Biochemist: The target is ribonuclease VapC from an unclassified Candidatus Bathyarchaeota archaeon, possibly just one domain of it: MGTKPSLLDTTVFIAAAFPREKHHKEGRSIITSVEEGVLGEPVITDYILDEVVTFVRKKVGAAASIEILDAMANSPRLRLVIVESRHFEAGLQIFRTYEGLSFTDAISVAVMRDLGIEVIYSFDSDFDGIPGIVRLTTV

The starting design is a 67-residue minibinder: VSKEEYDATEAAISQVLAEKEAKAANGEADDDDLDSIDYIEDYKEFRREAYQIDSPIARFRYPELYR

Computed backbone of the complex, before any changes:
């Protein structure tokens, strides 16, 4: 069975990394599936990487933040996409249109559309209203 | 990641935890310090479970094979 392309949102990584998070079991299951190759090479953006690393630095500390940065940026199971001008411009329009999305979320949608990706793994239900996007919480 | 790198990071995280726990014991921890203690403990648990080490002992990785 072919691997369907997808993007992983910030909420998946945070849920997986902290056992007391509401969605920890789901997030951990998604990340385990990524590591096992079930999801191929799902996309993260540098904006998503920024959000995860910054959160860990604030909550845990510098050493932990560097550790998770290296894990995510160097993982052979993740495709790191650097946001470019075309993503930023499209993201601005998306952000203006959908008031529930953070700017990072709007950029994620822009990247997904640019790459033809329809599936996002996220615990943020604000993606449910976005045309062409299917949000999943399980693999 | 090597065991050496894993242990060095564990030591650094444990040092931060010890500093915040000492502040809490002295009544000097604020809400952010107390919140961080919980996150640090959670993250250490994650590290233990997520660590795919080059362990020389297969029993740690596959305990069901050696029961």
């Amino acid at each position: 069975m072919g691997t369907k392309p997808s993007l992983l949102d910030t909420t998946v990584f945070i849920a997986a990394a902290f056992p007391r998070e509401k969605h920890h079991k789901e997030g951990r299951s998604i990340i385990t599936s990524v590591e096992e190759g079930v999801l191929g090479e799902p996309v993260i953006t540098d904006y998503i990487l920024d959000e995860v690393v910054t959160f860990v630095r604030k909550k845990v500390g510098a050493a932990a933040s560097i550790e998770i940065l290296d894990a995510m940026a160097n993982s052979p199971r993740l495709r790191l996409v650097i946001v470019e001008s075309r993503h930023f411009e499209a993201g601005l329009q998306i952000f203006r249109t959908y008031e529930g999305l953070s700017f990072t979320d709007a950029i994620s949608v822009a990247v997904m559309r640019d790459l033809g990706i329809e599936v996002i793994y996220s615990f943020d239900s604000d993606f449910d209203g976005i045309p062409g996007i299917v949000r999943l919480t399980t693999v | 990641v090597s065991k050496e790198e894993y242990d060095a990071t564990e030591a650094a995280i444990s040092q931060v935890l010890a500093e915040k726990e000492a502040k809490a014991a002295n009544g000097e921890a604020d809400d952010d310090d107390l919140d961080s203690i919980d996150y640090i403990e959670d993250y250490k648990e994650f590290r233990r479970e997520a660590y795919q080490i080059d362990s020389p002992i297969a029993r740690f990785r596959y305990p069901e094979l050696y029961r």

What is the site like?

Structural biologist: It is mostly helical, with a loop running from Phe18 to Glu21. Nonpolar target residues such as Phe13, Phe55, Val60 and Ile68 lie among charged ones, including Arg20, Arg28, Lys59 and Glu67. The starting binder meets it mainly through its second helix. All the structures and binding effects here are computed, and however plausible, none is measured.

Biochemist: The first step puts leucine in place of the binder's Asp38 and serine in place of Gln52. What happens?

Structural biologist: Computed binding goes down sharply. Asp38 forms a salt bridge with the target's Arg20, while Gln52 has no consistent contact. The variant cannot be placed reliably on the target, and neither replacement can be singled out as the cause.

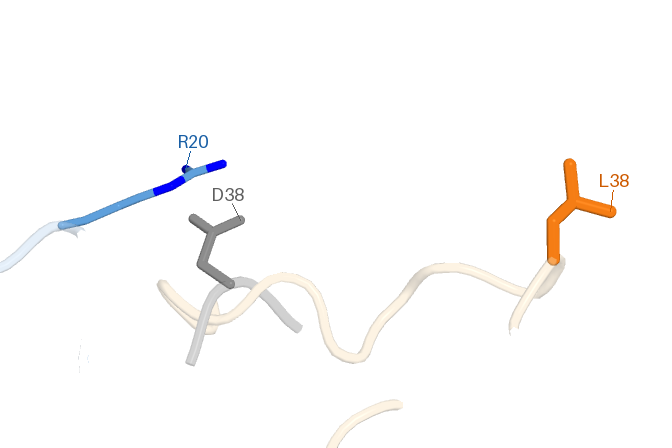
Leucine (orange) in place of Asp38 (gray) by the target's Arg20 (blue), with the variant laid onto the earlier pose. Here and below, any dashes link polar atoms that lie close in one sampled model; the text follows the consensus of the predictions, so the two can differ.

Biochemist: What about leucine in place of Arg61, in the binder's third helix?

Structural biologist: That is predicted to strengthen binding greatly, and it becomes the incumbent, the best design so far. Arg61 has no lasting contact, whereas leucine rests against the target's Glu67. The binder's Pro56 also gains the target's Glu36, and its Ile57 gains Arg28 and Ile31. Shedding a long, charged side chain may let this helix settle against the target.

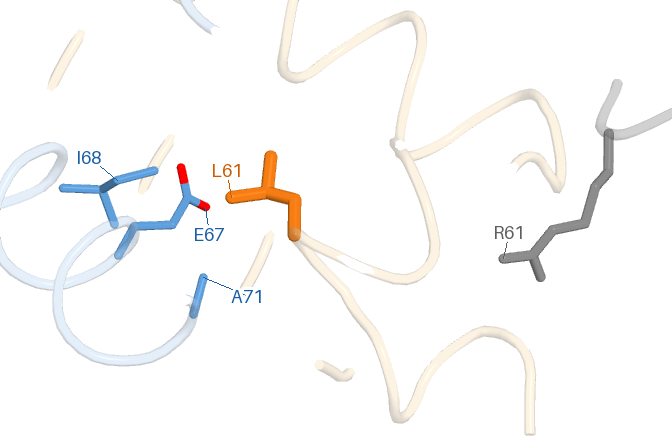
Leucine in place of Arg61 near the target's Glu67, Ile68 and Ala71, with the old binder laid onto the new pose.

Biochemist: And histidine in place of Tyr62, in the binder's adjoining loop?

Structural biologist: It is expected to be a much weaker binder. Tyrosine both lies against the target's Glu67 and hydrogen-bonds to it, and histidine maintains neither contact. The shorter side chain probably cannot reach as the tyrosine hydroxyl does.

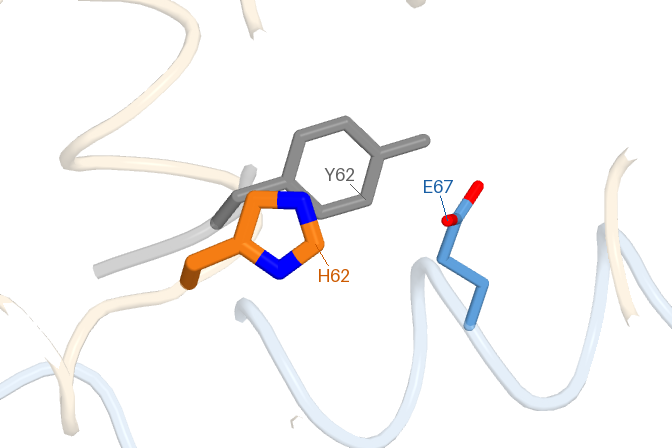
Histidine in place of Tyr62, with the target's Glu67.

Biochemist: How does tryptophan fare in place of Tyr43, in the binder's second helix?

Structural biologist: Computed binding goes up, making this the incumbent. Tyrosine touches the target's Phe18, Val60 and Ala64 and hydrogen-bonds to Glu67. Tryptophan keeps all that and adds Ala17, Val56 and Ile68. Its larger ring system seems to fill the nonpolar hollow better while still offering a hydrogen-bond donor, outweighing a few contacts lost elsewhere.

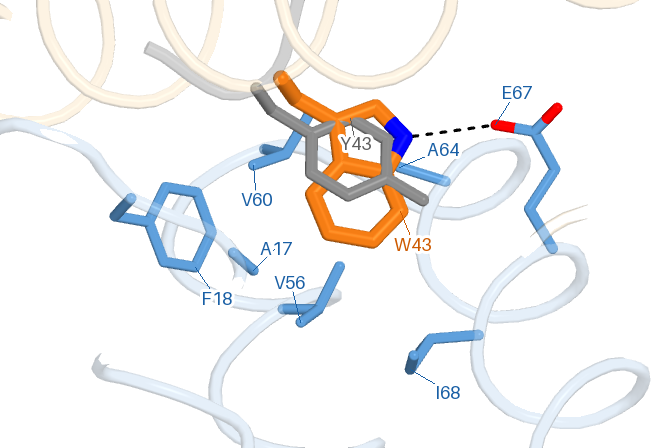
Tryptophan in place of Tyr43 among the target's Ala17, Phe18, Val56, Val60, Ala64, Glu67 and Ile68.

Biochemist: Next come glycine in place of the binder's Asp38 and serine in place of Ala58.

Structural biologist: The pair is predicted to improve binding, and both pass into the new incumbent. Glycine gives up aspartate's packing and salt bridge with the target's Arg20 but retains the backbone hydrogen bond. Binder position 58 has no regular contact either way, and the binder's Phe46 picks up the target's Arg28. Neither replacement can take the credit alone, but that salt bridge appears dispensable.

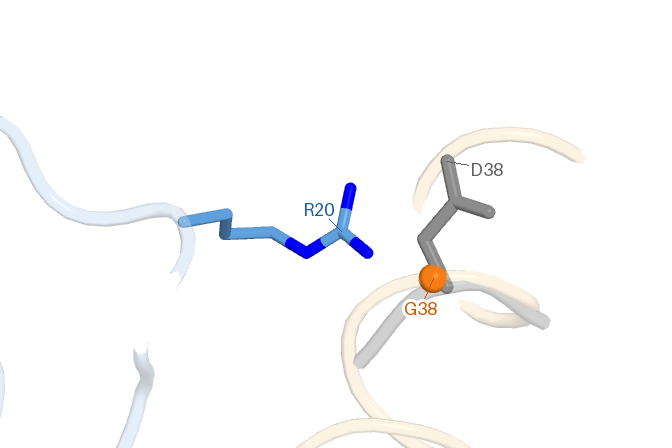
Glycine in place of Asp38, beside the target's Arg20.

Biochemist: What does phenylalanine do in place of the binder's Tyr39?

Structural biologist: Computed binding is essentially unchanged, so tyrosine stays. Both rings in the second helix sit against the target's Phe18, Arg20, Phe55 and Lys59. The hydrogen bond to its Glu21 goes with the hydroxyl, and apparently contributes little.

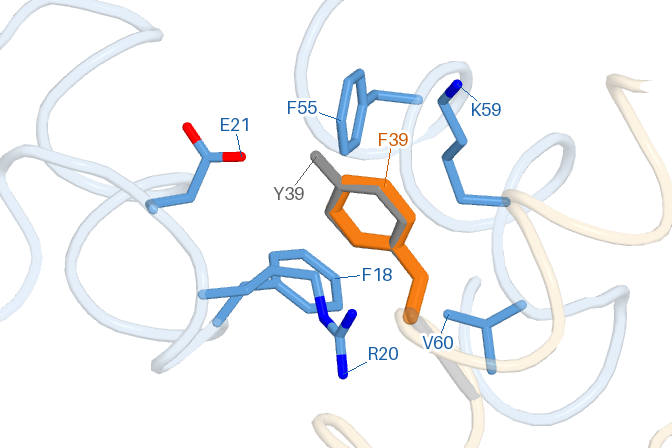
Phenylalanine in place of Tyr39, with the target's Phe18, Arg20, Glu21, Phe55 and Lys59.

Biochemist: And proline in place of the binder's Arg47?

Structural biologist: This is predicted to impair binding severely. Arginine's salt bridge to the target's Glu67 vanishes, and proline makes no stable contact. The binder's Glu49 and Ile57 also lose the target's Arg28. Proline lacks a backbone amide hydrogen, so it may distort the second helix besides removing the charge.

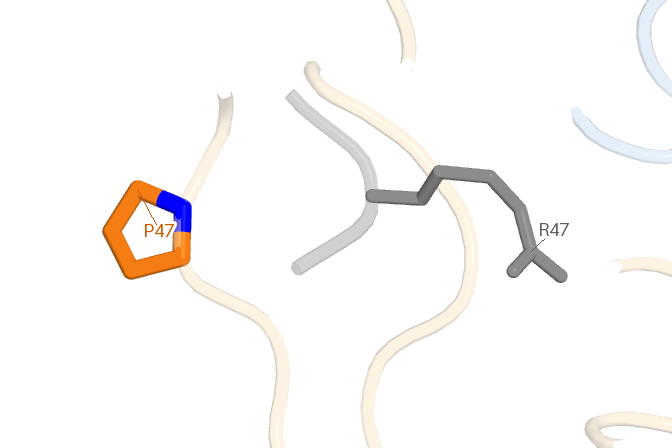
Proline in place of Arg47, with the old binder laid onto the new pose and no target residue near enough to draw.

Biochemist: Suppose lysine goes in place of both Thr9, in the binder's first helix, and Tyr39.

Structural biologist: Computed binding falls a long way. Lys9 keeps threonine's contact with the target's Glu67 and adds Ala63. Lys39 still touches the target's Phe18, Phe55 and Lys59 but loses Arg20 and Glu21. A positive charge near Arg20 and Lys59 could be unfavorable, though this step cannot separate the two replacements.

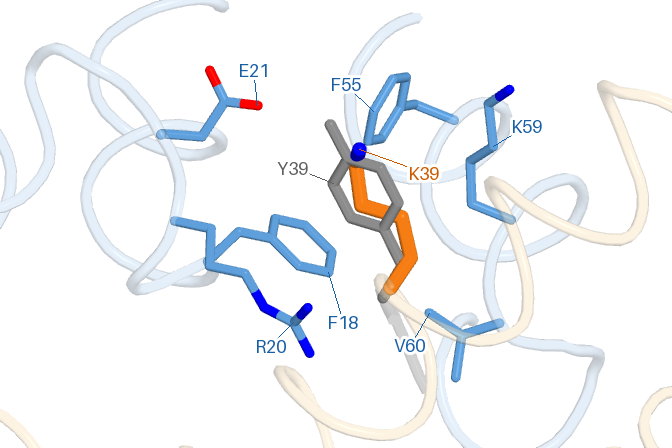
Lysine in place of Tyr39, with the target's Phe18, Arg20, Glu21, Phe55 and Lys59.

Biochemist: What about tyrosine in place of Glu49, in the binder's second helix?

Structural biologist: Predicted binding holds about level, and the incumbent stands. The salt bridge to the target's Arg28 disappears, and tyrosine finds no regular partner. The binder's Pro56 and Ile57 gain the target's Glu36 and Ile31 respectively, which may compensate.

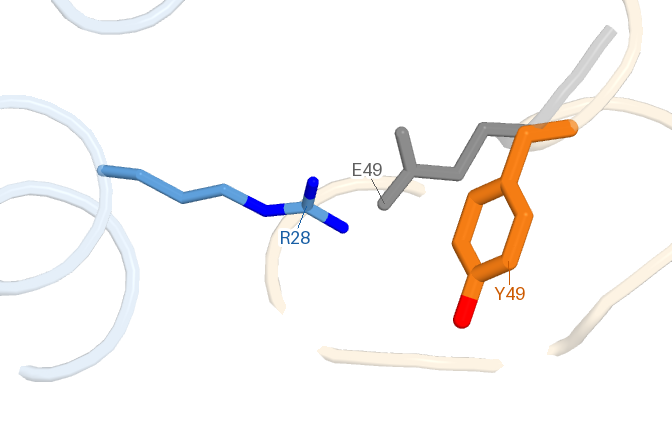
Tyrosine in place of Glu49, near the target's Arg28.

Biochemist: How about valine in place of the binder's Tyr39?

Structural biologist: That is predicted to weaken binding substantially. Valine reaches the target's Phe18 and Lys59 but not Arg20, Glu21 or Phe55. The binder's Gly38 and Asp42 also lose backbone-mediated hydrogen bonds to Arg20. Since phenylalanine is tolerated, the broad ring is probably what counts, and valine's branched shape also suits a helix poorly.

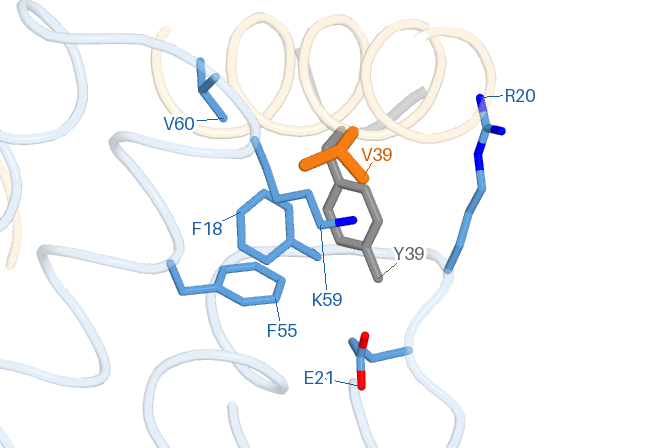
Valine in place of Tyr39, with the target's Phe18, Arg20, Glu21, Phe55 and Lys59.

Biochemist: And aspartate in place of the binder's Glu49?

Structural biologist: Computed binding goes down. The charge is the same, but the shorter side chain no longer pairs with the target's Arg28. Tyrosine loses that bridge without penalty, so the contacts do not fully explain this. Aspartate's weaker preference for helices may contribute.

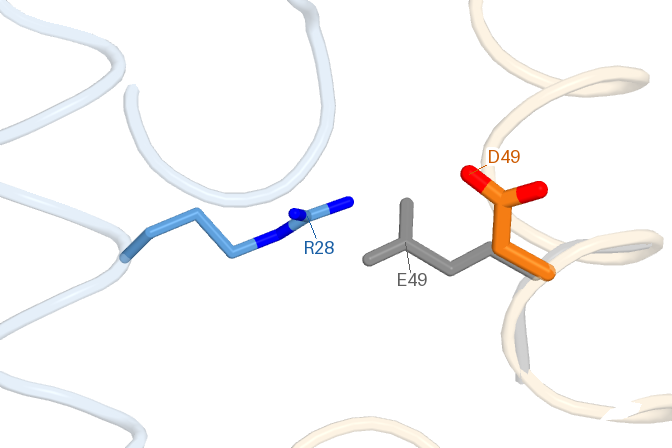
Aspartate in place of Glu49, near the target's Arg28.

Biochemist: What follows from tyrosine in place of Phe60, in the binder's third helix?

Structural biologist: A far weaker binder is expected. Phenylalanine nestles among the target's Phe13, Ile31, Glu35, Ile68 and Met72, and tyrosine keeps all but Met72. Its hydroxyl gains no hydrogen bond, so the likely cost is crowding or burying a polar group in a mostly nonpolar pocket.

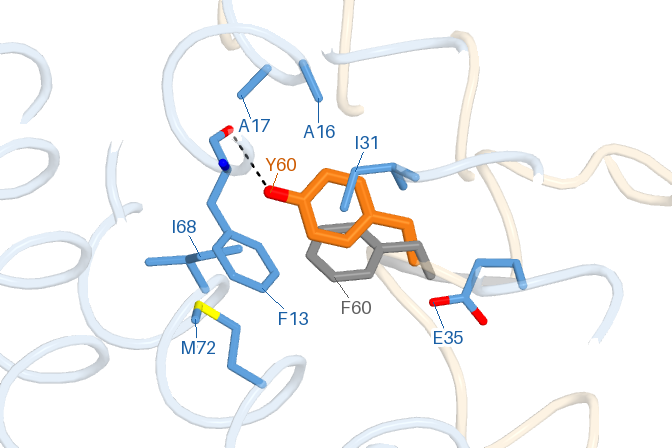
Tyrosine in place of Phe60 among the target's Phe13, Ile31, Glu35, Ile68 and Met72.

Biochemist: Now glutamine in place of the binder's Arg47?

Structural biologist: Computed binding drops steeply. Glutamine still hydrogen-bonds to the target's Glu67, but it cannot form a salt bridge. Because glutamine sits comfortably in helices, this points to arginine's charge, and perhaps its reach, more clearly than proline does.

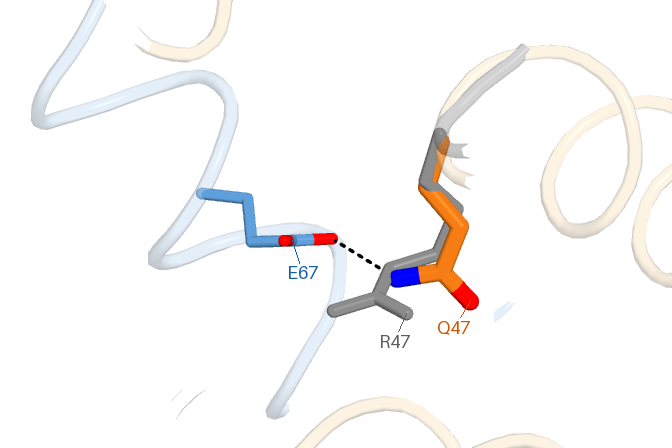
Glutamine in place of Arg47, with the target's Glu67.

Biochemist: What of phenylalanine in place of the binder's Arg47, together with leucine in place of Pro56?

Structural biologist: Together they are predicted to impair binding heavily. In the incumbent, Arg47 pairs with the target's Glu67 and Pro56 touches its Thr32. The variant has no dependable pose from which to read contacts. Losing the charge again is a plausible cause, but the leucine may share the blame.

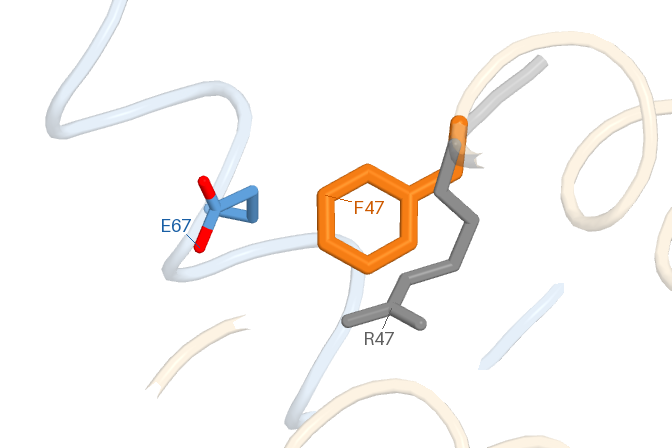
Phenylalanine in place of Arg47, with the target's Glu67.

Biochemist: And asparagine alone in place of Pro56, in the binder's third helix?

Structural biologist: This is expected to be a much weaker binder. Asparagine trades proline's contact with the target's Thr32 for packing against Glu35 and a hydrogen bond to Glu36. Meanwhile the binder's Phe60 loses the target's Ile68. Proline's rigidity may help position the helix so that Phe60 seats properly.

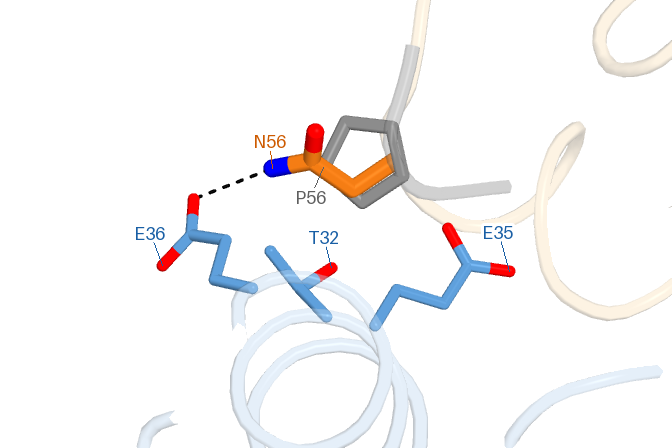
Asparagine in place of Pro56, with the target's Thr32, Glu35 and Glu36.

Biochemist: What about leucine in place of the binder's Phe46 and valine in place of Phe60?

Structural biologist: Computed binding goes down by a wide margin. Leucine keeps the target's Ala17 but loses Arg28. Valine retains the target's Ile31 and Glu35 and adds Val34, but gives up Phe13, Ile68 and Met72. The binder's Tyr62 also loses its hydrogen bond to the target's Glu67. An underfilled pocket is a reasonable explanation, though the two replacements are not separable.

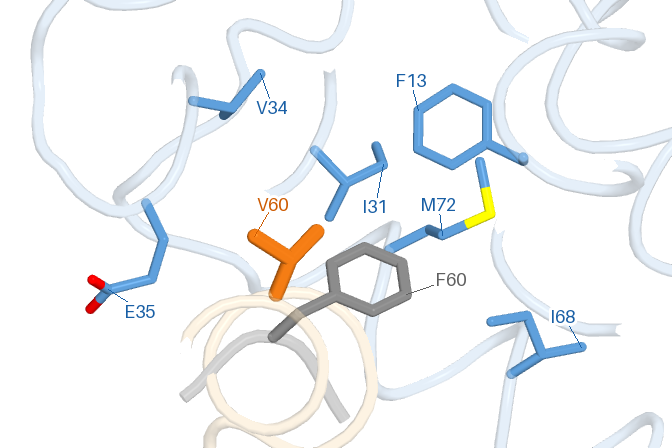
Valine in place of Phe60 among the target's Phe13, Ile31, Val34, Glu35, Ile68 and Met72.

Biochemist: Which design comes out best overall?

Structural biologist: The one carrying Gly38, Trp43, Ser58 and Leu61. It has a confidently modelled interface and is expected to be a much stronger binder than the start: VSKEEYDATEAAISQVLAEKEAKAANGEADDDDLDSIGYIEDWKEFRREAYQIDSPISRFLYPELYR

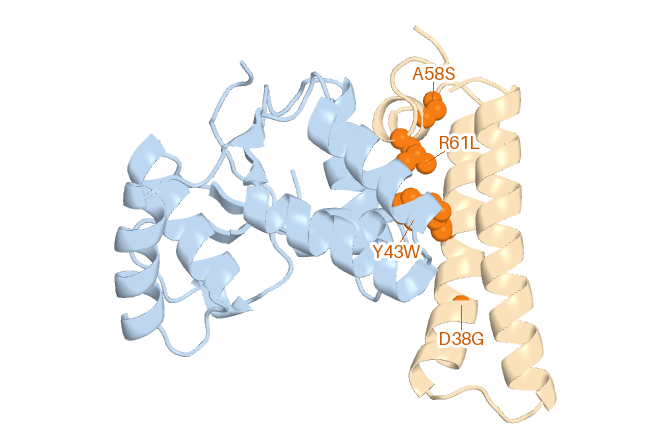
The final complex, with the target pale blue, the binder pale orange and side chains that differ from the start as orange spheres.

Biochemist: So what does this target want from a binder?

Structural biologist: The predictions favor three aromatic anchors on the binder. Position 39 takes tyrosine or phenylalanine against the target's Phe18 and Phe55. Position 43 prefers tryptophan in the hollow by the target's Val56, Val60 and Ile68. Position 60 suits phenylalanine, without a hydroxyl, against the target's Phe13, Ile31 and Met72.

Around those, they favor the binder's Arg47 and Tyr62 engaging the target's Glu67, proline at 56, and leucine over arginine at 61, although that leucine has no persistent contact in the final model. The binder's Asp35 and Asp42 pair with the target's Lys59 and Arg20 but go untested, while the salt bridges from binder positions 38 and 49 look expendable.

On the binder, the predictions argue against shrinking the anchors, removing the charge at 47, or using aspartate at 49, asparagine at 56 or histidine at 62.